Client: How should a binder handle a site where acids and arginines sit among prolines and a tryptophan? The target is a GreA/GreB transcription elongation factor C-terminal domain-containing protein from Rhodospirillales.

Target: MLPFGEERAQSGAPAQGDPGLSRAFVREDDTATAEAERPAVAPHRITRAGDEALAARRRALDGVEGQEAAHERQRLDALRAAADVVPPLAAVPARVCFGARVSVADEDDAHLTVDIVGEHEADPALGRVSYLSPLGRALVGAGVGDVVVWRRPAGPRRLEVIAIALPEPS

Starting minibinder: SDLELEQDLIYRHKGKRYYTYKVRDKNGLIFEAEAEIDEKTGKLGVNYEDREKVSKETREELERIFKEIYQ

Structure prediction before any mutation:
Amino acid sequence: MLPFGEERAQSGAPAQGDPGLSRAFVREDDTATAEAERPAVAPHRITRAGDEALAARRRALDGVEGQEAAHERQRLDALRAAADVVPPLAAVPARVCFGARVSVADEDDAHLTVDIVGEHEADPALGRVSYLSPLGRALVGAGVGDVVVWRRPAGPRRLEVIAIALPEPS
Amino acid sequence: SDLELEQDLIYRHKGKRYYTYKVRDKNGLIFEAEAEIDEKTGKLGVNYEDREKVSKETREELERIFKEIYQ
Repeated sequence: MLPFGEERAQSGAPAQGDPGLSRAFVREDDTATAEAERPAVAPHRITRAGDEALAARRRALDGVEGQEAAHERQRLDALRAAADVVPPLAAVPARVCFGARVSVADEDDAHLTVDIVGEHEADPALGRVSYLSPLGRALVGAGVGDVVVWRRPAGPRRLEVIAIALPEPS
Repeated sequence: SDLELEQDLIYRHKGKRYYTYKVRDKNGLIFEAEAEIDEKTGKLGVNYEDREKVSKETREELERIFKEIYQ
């Protein structure tokens, strides 16, 4: 049986509308279309901790007045609705993957440690880098001992993966 | 400003500190750039993933923004 989700995905006219006046009674309602003008957020991966942080930020805006708070609530709701929440790793993985902590060293033995996270929870000050960033893309899939090339605006930098670990609980 | 900046990474290397950004300009072009600060002199440099694809107007505006933040 092929996965013909399209047929189910045609839950196409699920919403009932107010046909307004007339007319023959149109089921416009495409009521979903009432929100169609909101910008869509692309699907994205996020850690459980990152999703919980978005939820906490959203709750902090409950009851806050003003257009800025209203826009931020809408933005956070859209981010969470589009999120693919990835559970924490249960064990240290053999290769760098989403949710891992990675330590690398360059040829001068300068060290860098980062956590591989989703784009909407990245935080450079805390060493959280997106799996979609140039550094994240260079690291994912590498094992301890592998050398990767990080392509930076300042030029390429060769890095050896020296450790893979689980991030600390926050 | 007409530029949208999202900071990707902060790191140090060979006596310099780097602040790397994903930038979207007014025409929708997305590129990576970074502020490079010499830790001994404080001098600001600006590096670009592909400098020739970024307009002079955009480069001047980004440099102004980085000077305001880091100088």

Consultant: It has to cover nonpolar rings while accommodating both charges. All structures and binding changes here are computed, not measured.

On the binder's first strand, Gln7 and Ile10 meet target Pro124, Leu9 and Tyr11 meet Trp150, and His13 hydrogen-bonds to Asp106 and Arg157. Its other strands reach target Glu119, Pro134, Pro153 and Ala154.

Client: What does S1N/E6D/E49M do?

Consultant: Predicted affinity rises sharply, making this the current lead. In a binder loop, Glu49 only grazes target Pro153, whereas Met49 lies against Arg151 and Arg152. Shortening binder Glu6 also withdraws an acid from target Glu119. Better packing and less repulsion may both contribute.

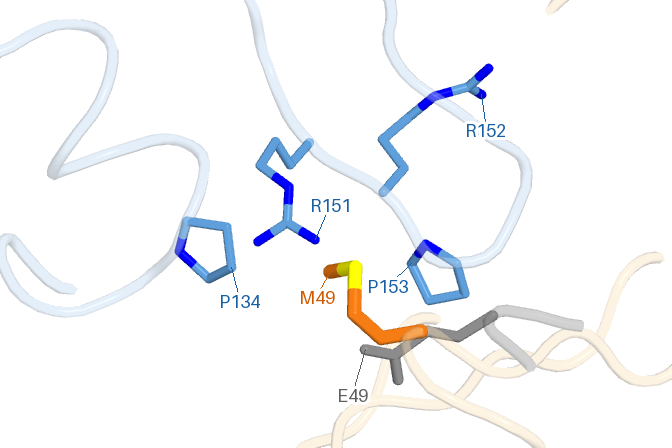
E49M with target Pro134, Arg151, Arg152 and Pro153 (old side chain gray, new orange, target blue). The close-ups each come from a single predicted structure, whose polar contacts are dashed; a bond that most other predictions lack is treated as absent in the text.

Client: And H13K/E32K?

Consultant: It ranks far lower, with no reliable binding geometry. The lead's His13 bonds to target Asp106 and rests on Arg157, which might repel lysine. Binder Glu32, against target Pro134, reverses charge too.

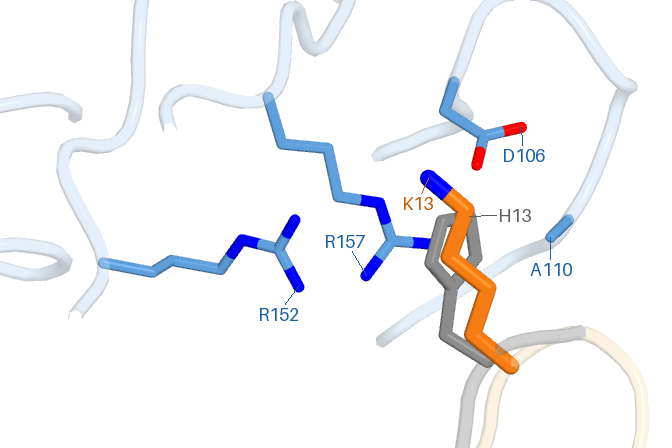
H13K overlaid on the lead's pose, near target Asp106 and Arg157.

Client: What about L9F/H13R/E34W?

Consultant: Predicted affinity is much lower, and the placement is uncertain. Larger side chains may crowd target Trp150, Arg157 and Pro153, respectively, but their effects cannot be separated.

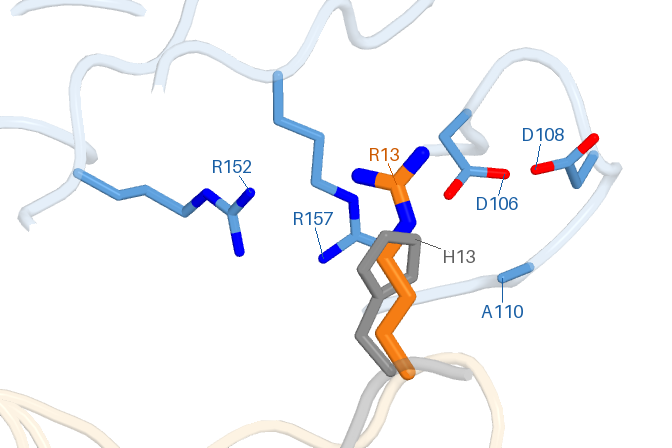
H13R overlaid on the lead's pose, near target Asp106, Asp108 and Arg157.

Client: How does L5I/I10T/Y11D fare?

Consultant: It scores far below the lead. Binder Asp11 still touches target Trp150 and pairs with Arg157, but loses tyrosine's hydrogen bond to Arg152. Thr10 brings a polar group to target Pro124. New packing, including Ile5 on target Phe4, apparently cannot compensate.

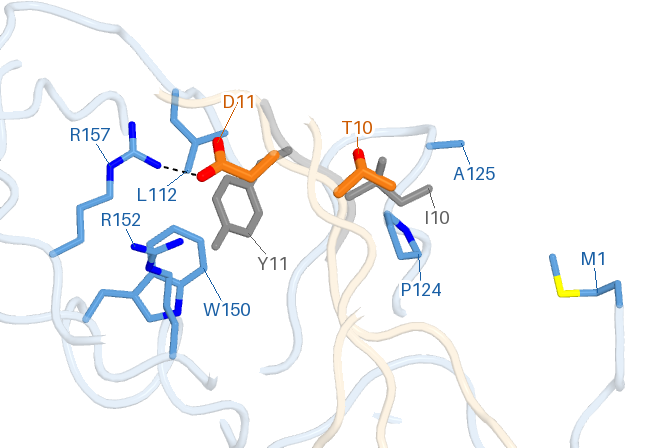
I10T/Y11D with target Pro124, Trp150, Arg152 and Arg157.

Client: And E4M/D6S/M49E?

Consultant: This candidate ranks lower. Restoring Glu49 gives up the packing on target Arg151 and Arg152. Binder positions 4 and 6 have no lasting contacts either way, so losing Met49 is the likeliest cause.

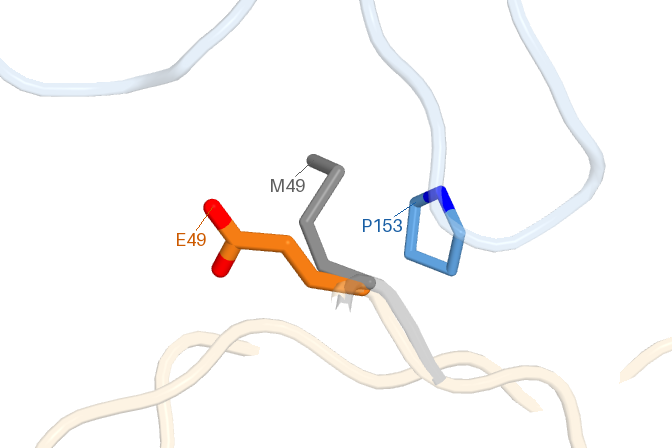
M49E beside target Pro153, with the old binder overlaid on the new pose.

Client: What comes of D6R/E34D?

Consultant: Predicted affinity is higher, and this becomes the current lead. Binder Arg6 forms a salt bridge with target Glu119, plausibly the source of the gain. Asp34, on the third strand, keeps target Pro153 but lacks the hydrogen bond to Ala154's backbone in this model.

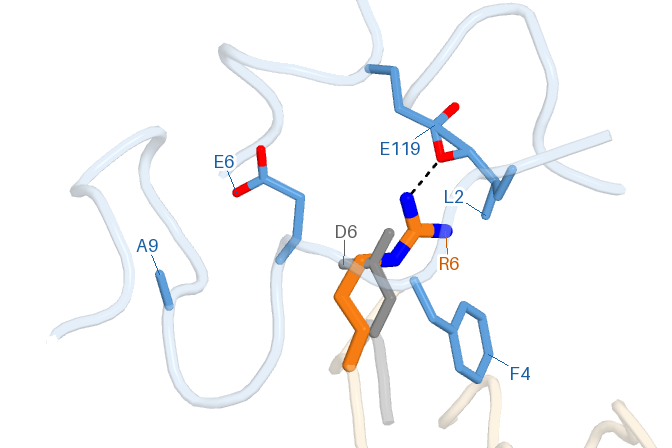
D6R with target Phe4 and Glu119.

Client: And Q7L/K22E/R51E?

Consultant: It scores above the current lead and replaces it. Leu7 meets target Pro124 as glutamine does, but its hydrocarbon probably suits that ring better. Binder position 22 gives up its contact with target Phe4, while 51 stays off the interface.

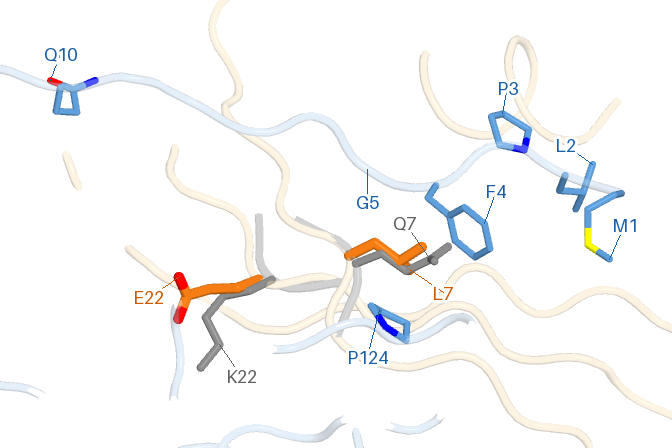
Q7L/K22E with target Phe4 and Pro124.

Client: What about R6Y/N47W/Y70F?

Consultant: Predicted affinity falls steeply, and no dependable pose emerges. Tyrosine cannot keep the salt bridge to target Glu119, and tryptophan may be too large where binder Asn47 meets target Pro153 and Ala154.

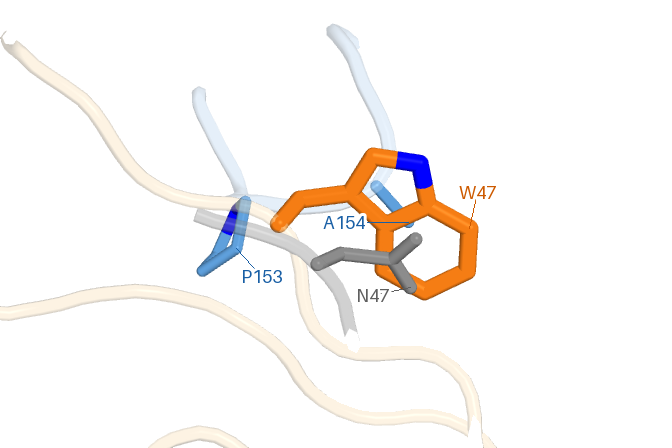
N47W overlaid on the lead's pose, near target Pro153 and Ala154.

Client: And G45K/I65V?

Consultant: The ranking is essentially unchanged, so the lead stays. Neither position, in the binder's fourth strand and helix respectively, engages the target steadily before or after.

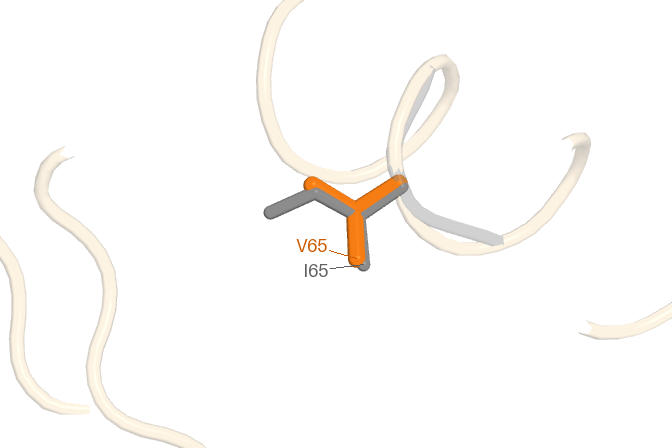
I65V, with the old binder overlaid on the new pose and no target residue nearby.

Client: How about L9F/I10V/H13Y?

Consultant: This candidate ranks far lower. Phe9 reaches beyond target Trp150 to Val114, Val129 and Leu135, but Val10 loses target Phe4, and Tyr13 loses the hydrogen bond to target Asp106. Those losses may outweigh the added packing, or phenylalanine may itself fit poorly.

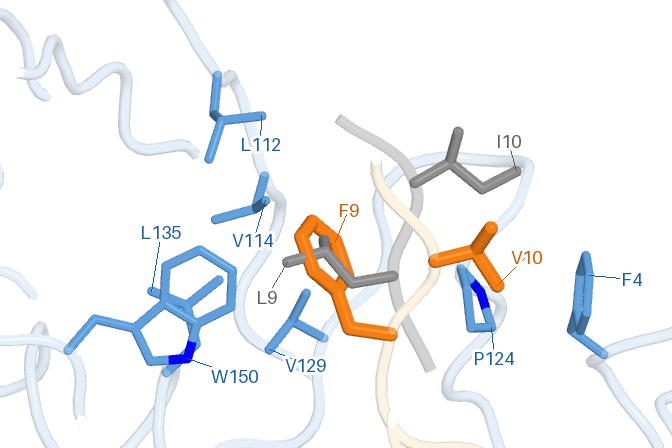
L9F/I10V with target Phe4, Val114, Pro124, Val129, Leu135 and Trp150.

Client: What does I10L/E32T do?

Consultant: It is expected to hurt. Binder Ile10 contacts target Phe4 and Pro124, while leucine only brushes Pro124, suggesting that branching matters. Binder position 32 also moves from target Pro134 to Pro153, which could contribute.

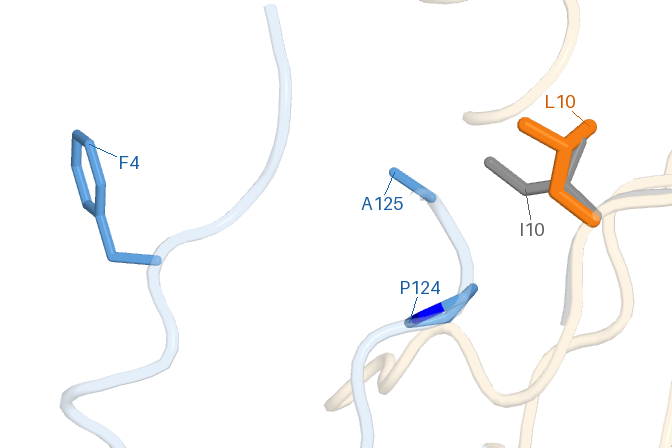
I10L with target Phe4, Pro124 and Ala125.

Client: And D50E/S55P?

Consultant: It scores about level with the lead and is not kept. Both mutations lie in binder loops without persistent target contacts.

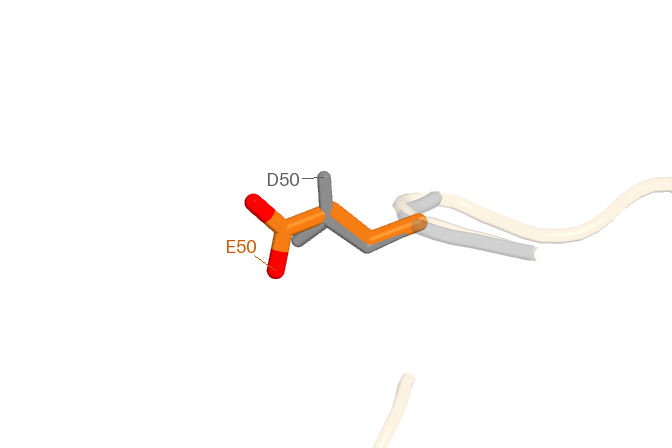
D50E, with the old binder overlaid on the new pose and no target residue nearby.

Client: What about H13N/E32V/N47L?

Consultant: Predicted affinity is far lower, with no trustworthy pose. Asparagine may be unable to span target Asp106 and Arg157 as histidine does, though the binder residues facing Pro134 and Pro153 change as well.

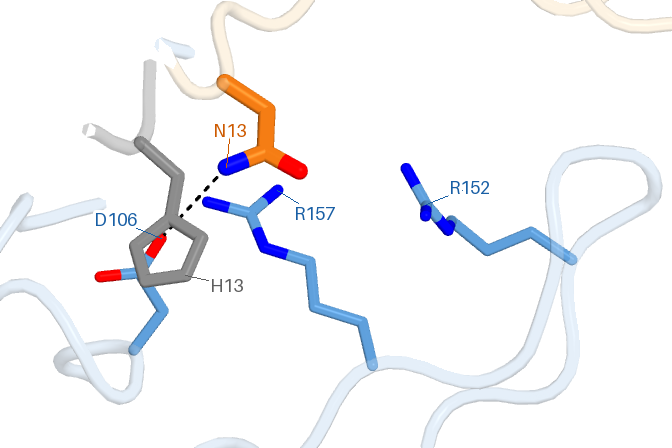
H13N with target Asp106, Arg152 and Arg157.

Client: And E4F/Y11T/Y21K?

Consultant: It ranks far below the lead and cannot be placed reliably. Of the residues replaced, only Tyr11 holds the target, and threonine is probably too short to cover target Trp150 while bonding to Arg152.

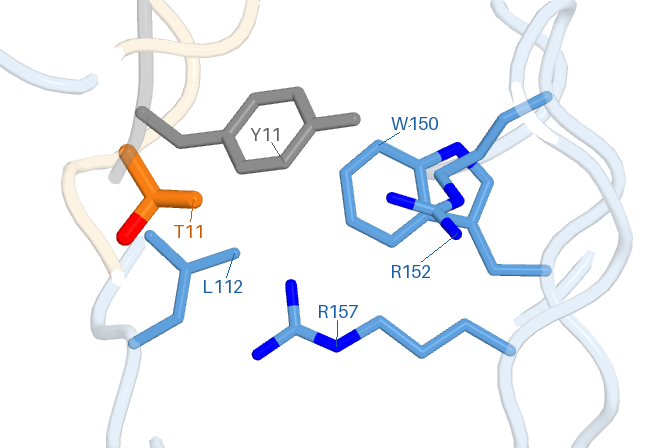
Y11T overlaid on the lead's pose, near target Trp150 and Arg152.

Client: How does L5Q/L7K/D34V fare?

Consultant: Predicted affinity falls sharply, leaving the geometry unresolved. Lys7 would put charge against target Pro124. In the current lead, Asp34 does hydrogen-bond to the backbone of target Ala154, which valine's side chain cannot do.

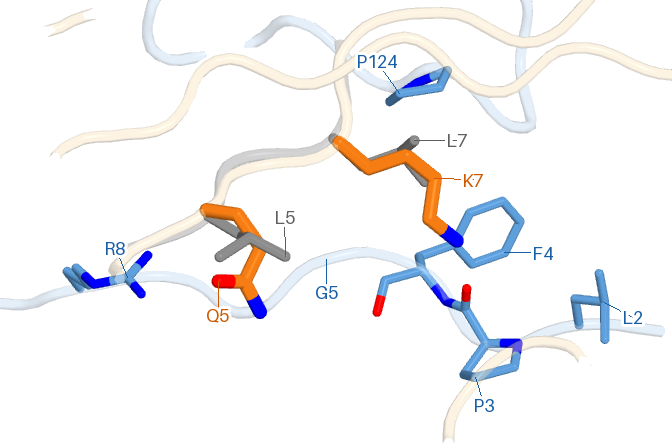
L5Q/L7K overlaid on the lead's pose, near target Phe4 and Pro124.

Client: And D34L/I69V?

Consultant: The pair is expected to hurt greatly, and no convincing pose appears. Binder Ile69 lies in the helix without steady target contact, so suspicion falls on losing Asp34's polar contact with target Ala154.

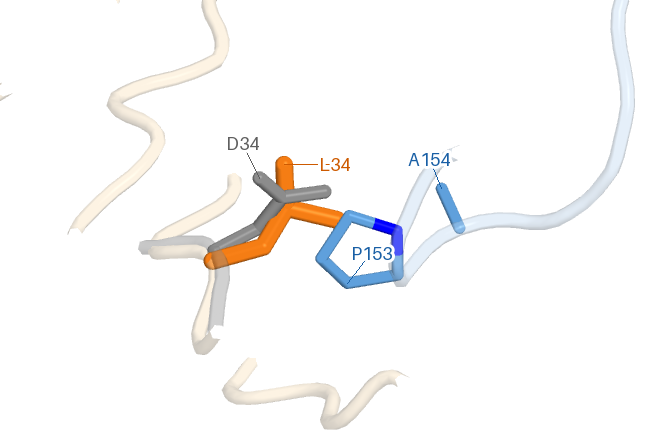
D34L overlaid on the lead's pose, near target Pro153 and Ala154.

Client: What about R6E/L9A/I65V?

Consultant: It scores below the lead. Binder Glu6 replaces the salt bridge to target Glu119 with a like charge, and Ala9 offers target Trp150 less surface. Contacts gained elsewhere apparently fall short of compensating.

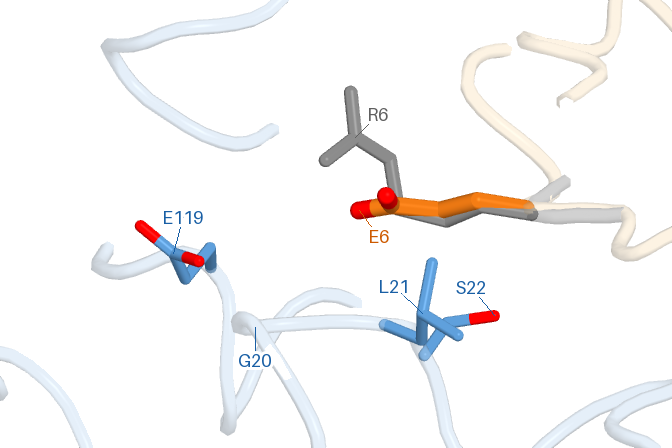
R6E near target Gly20, Leu21 and Glu119, with the old binder overlaid on the new pose.

Client: Which design is best overall?

Consultant: The one carrying S1N/E6R/Q7L/K22E/E34D/E49M/R51E relative to the start. Its predicted affinity is far higher, and its interface is modelled with confidence.

Final sequence: NDLELRLDLIYRHKGKRYYTYEVRDKNGLIFEADAEIDEKTGKLGVNYMDEEKVSKETREELERIFKEIYQ

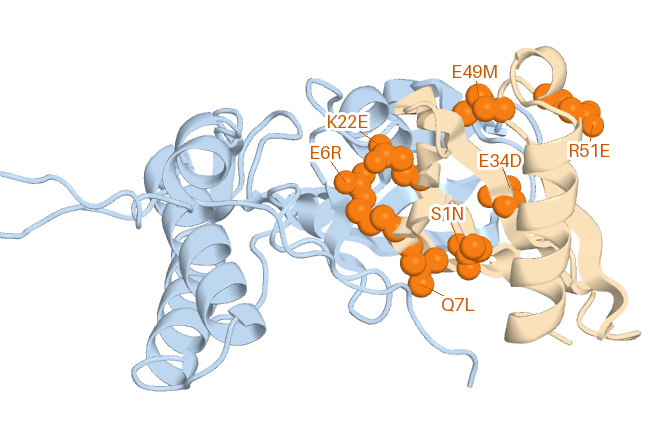
The final complex, with the target pale blue, the binder pale orange and mutated side chains as orange spheres.

Client: So what does this target want from a binder?

Consultant: The predictions favor a first strand with Arg6 opposite target Glu119, aliphatic Leu7 and Ile10 around Pro124, and Leu9 and Tyr11 on Trp150. They keep hydrogen bonds from Tyr11 to target Arg152 and from His13 to target Asp106, with Lys14 pairing with target Asp108. Along the target's loop from Arg151 to Ala154, they favor flexible, nonpolar Met49 and small, polar Asp34 and Asn47, while binder Glu32 covers target Pro134.

They argue against an acid at binder position 6, charge at 7, replacing Ile10, Tyr11 or His13, and hydrophobic residues at 34 or 47. Because the mutations come in groups, each preference remains an inference.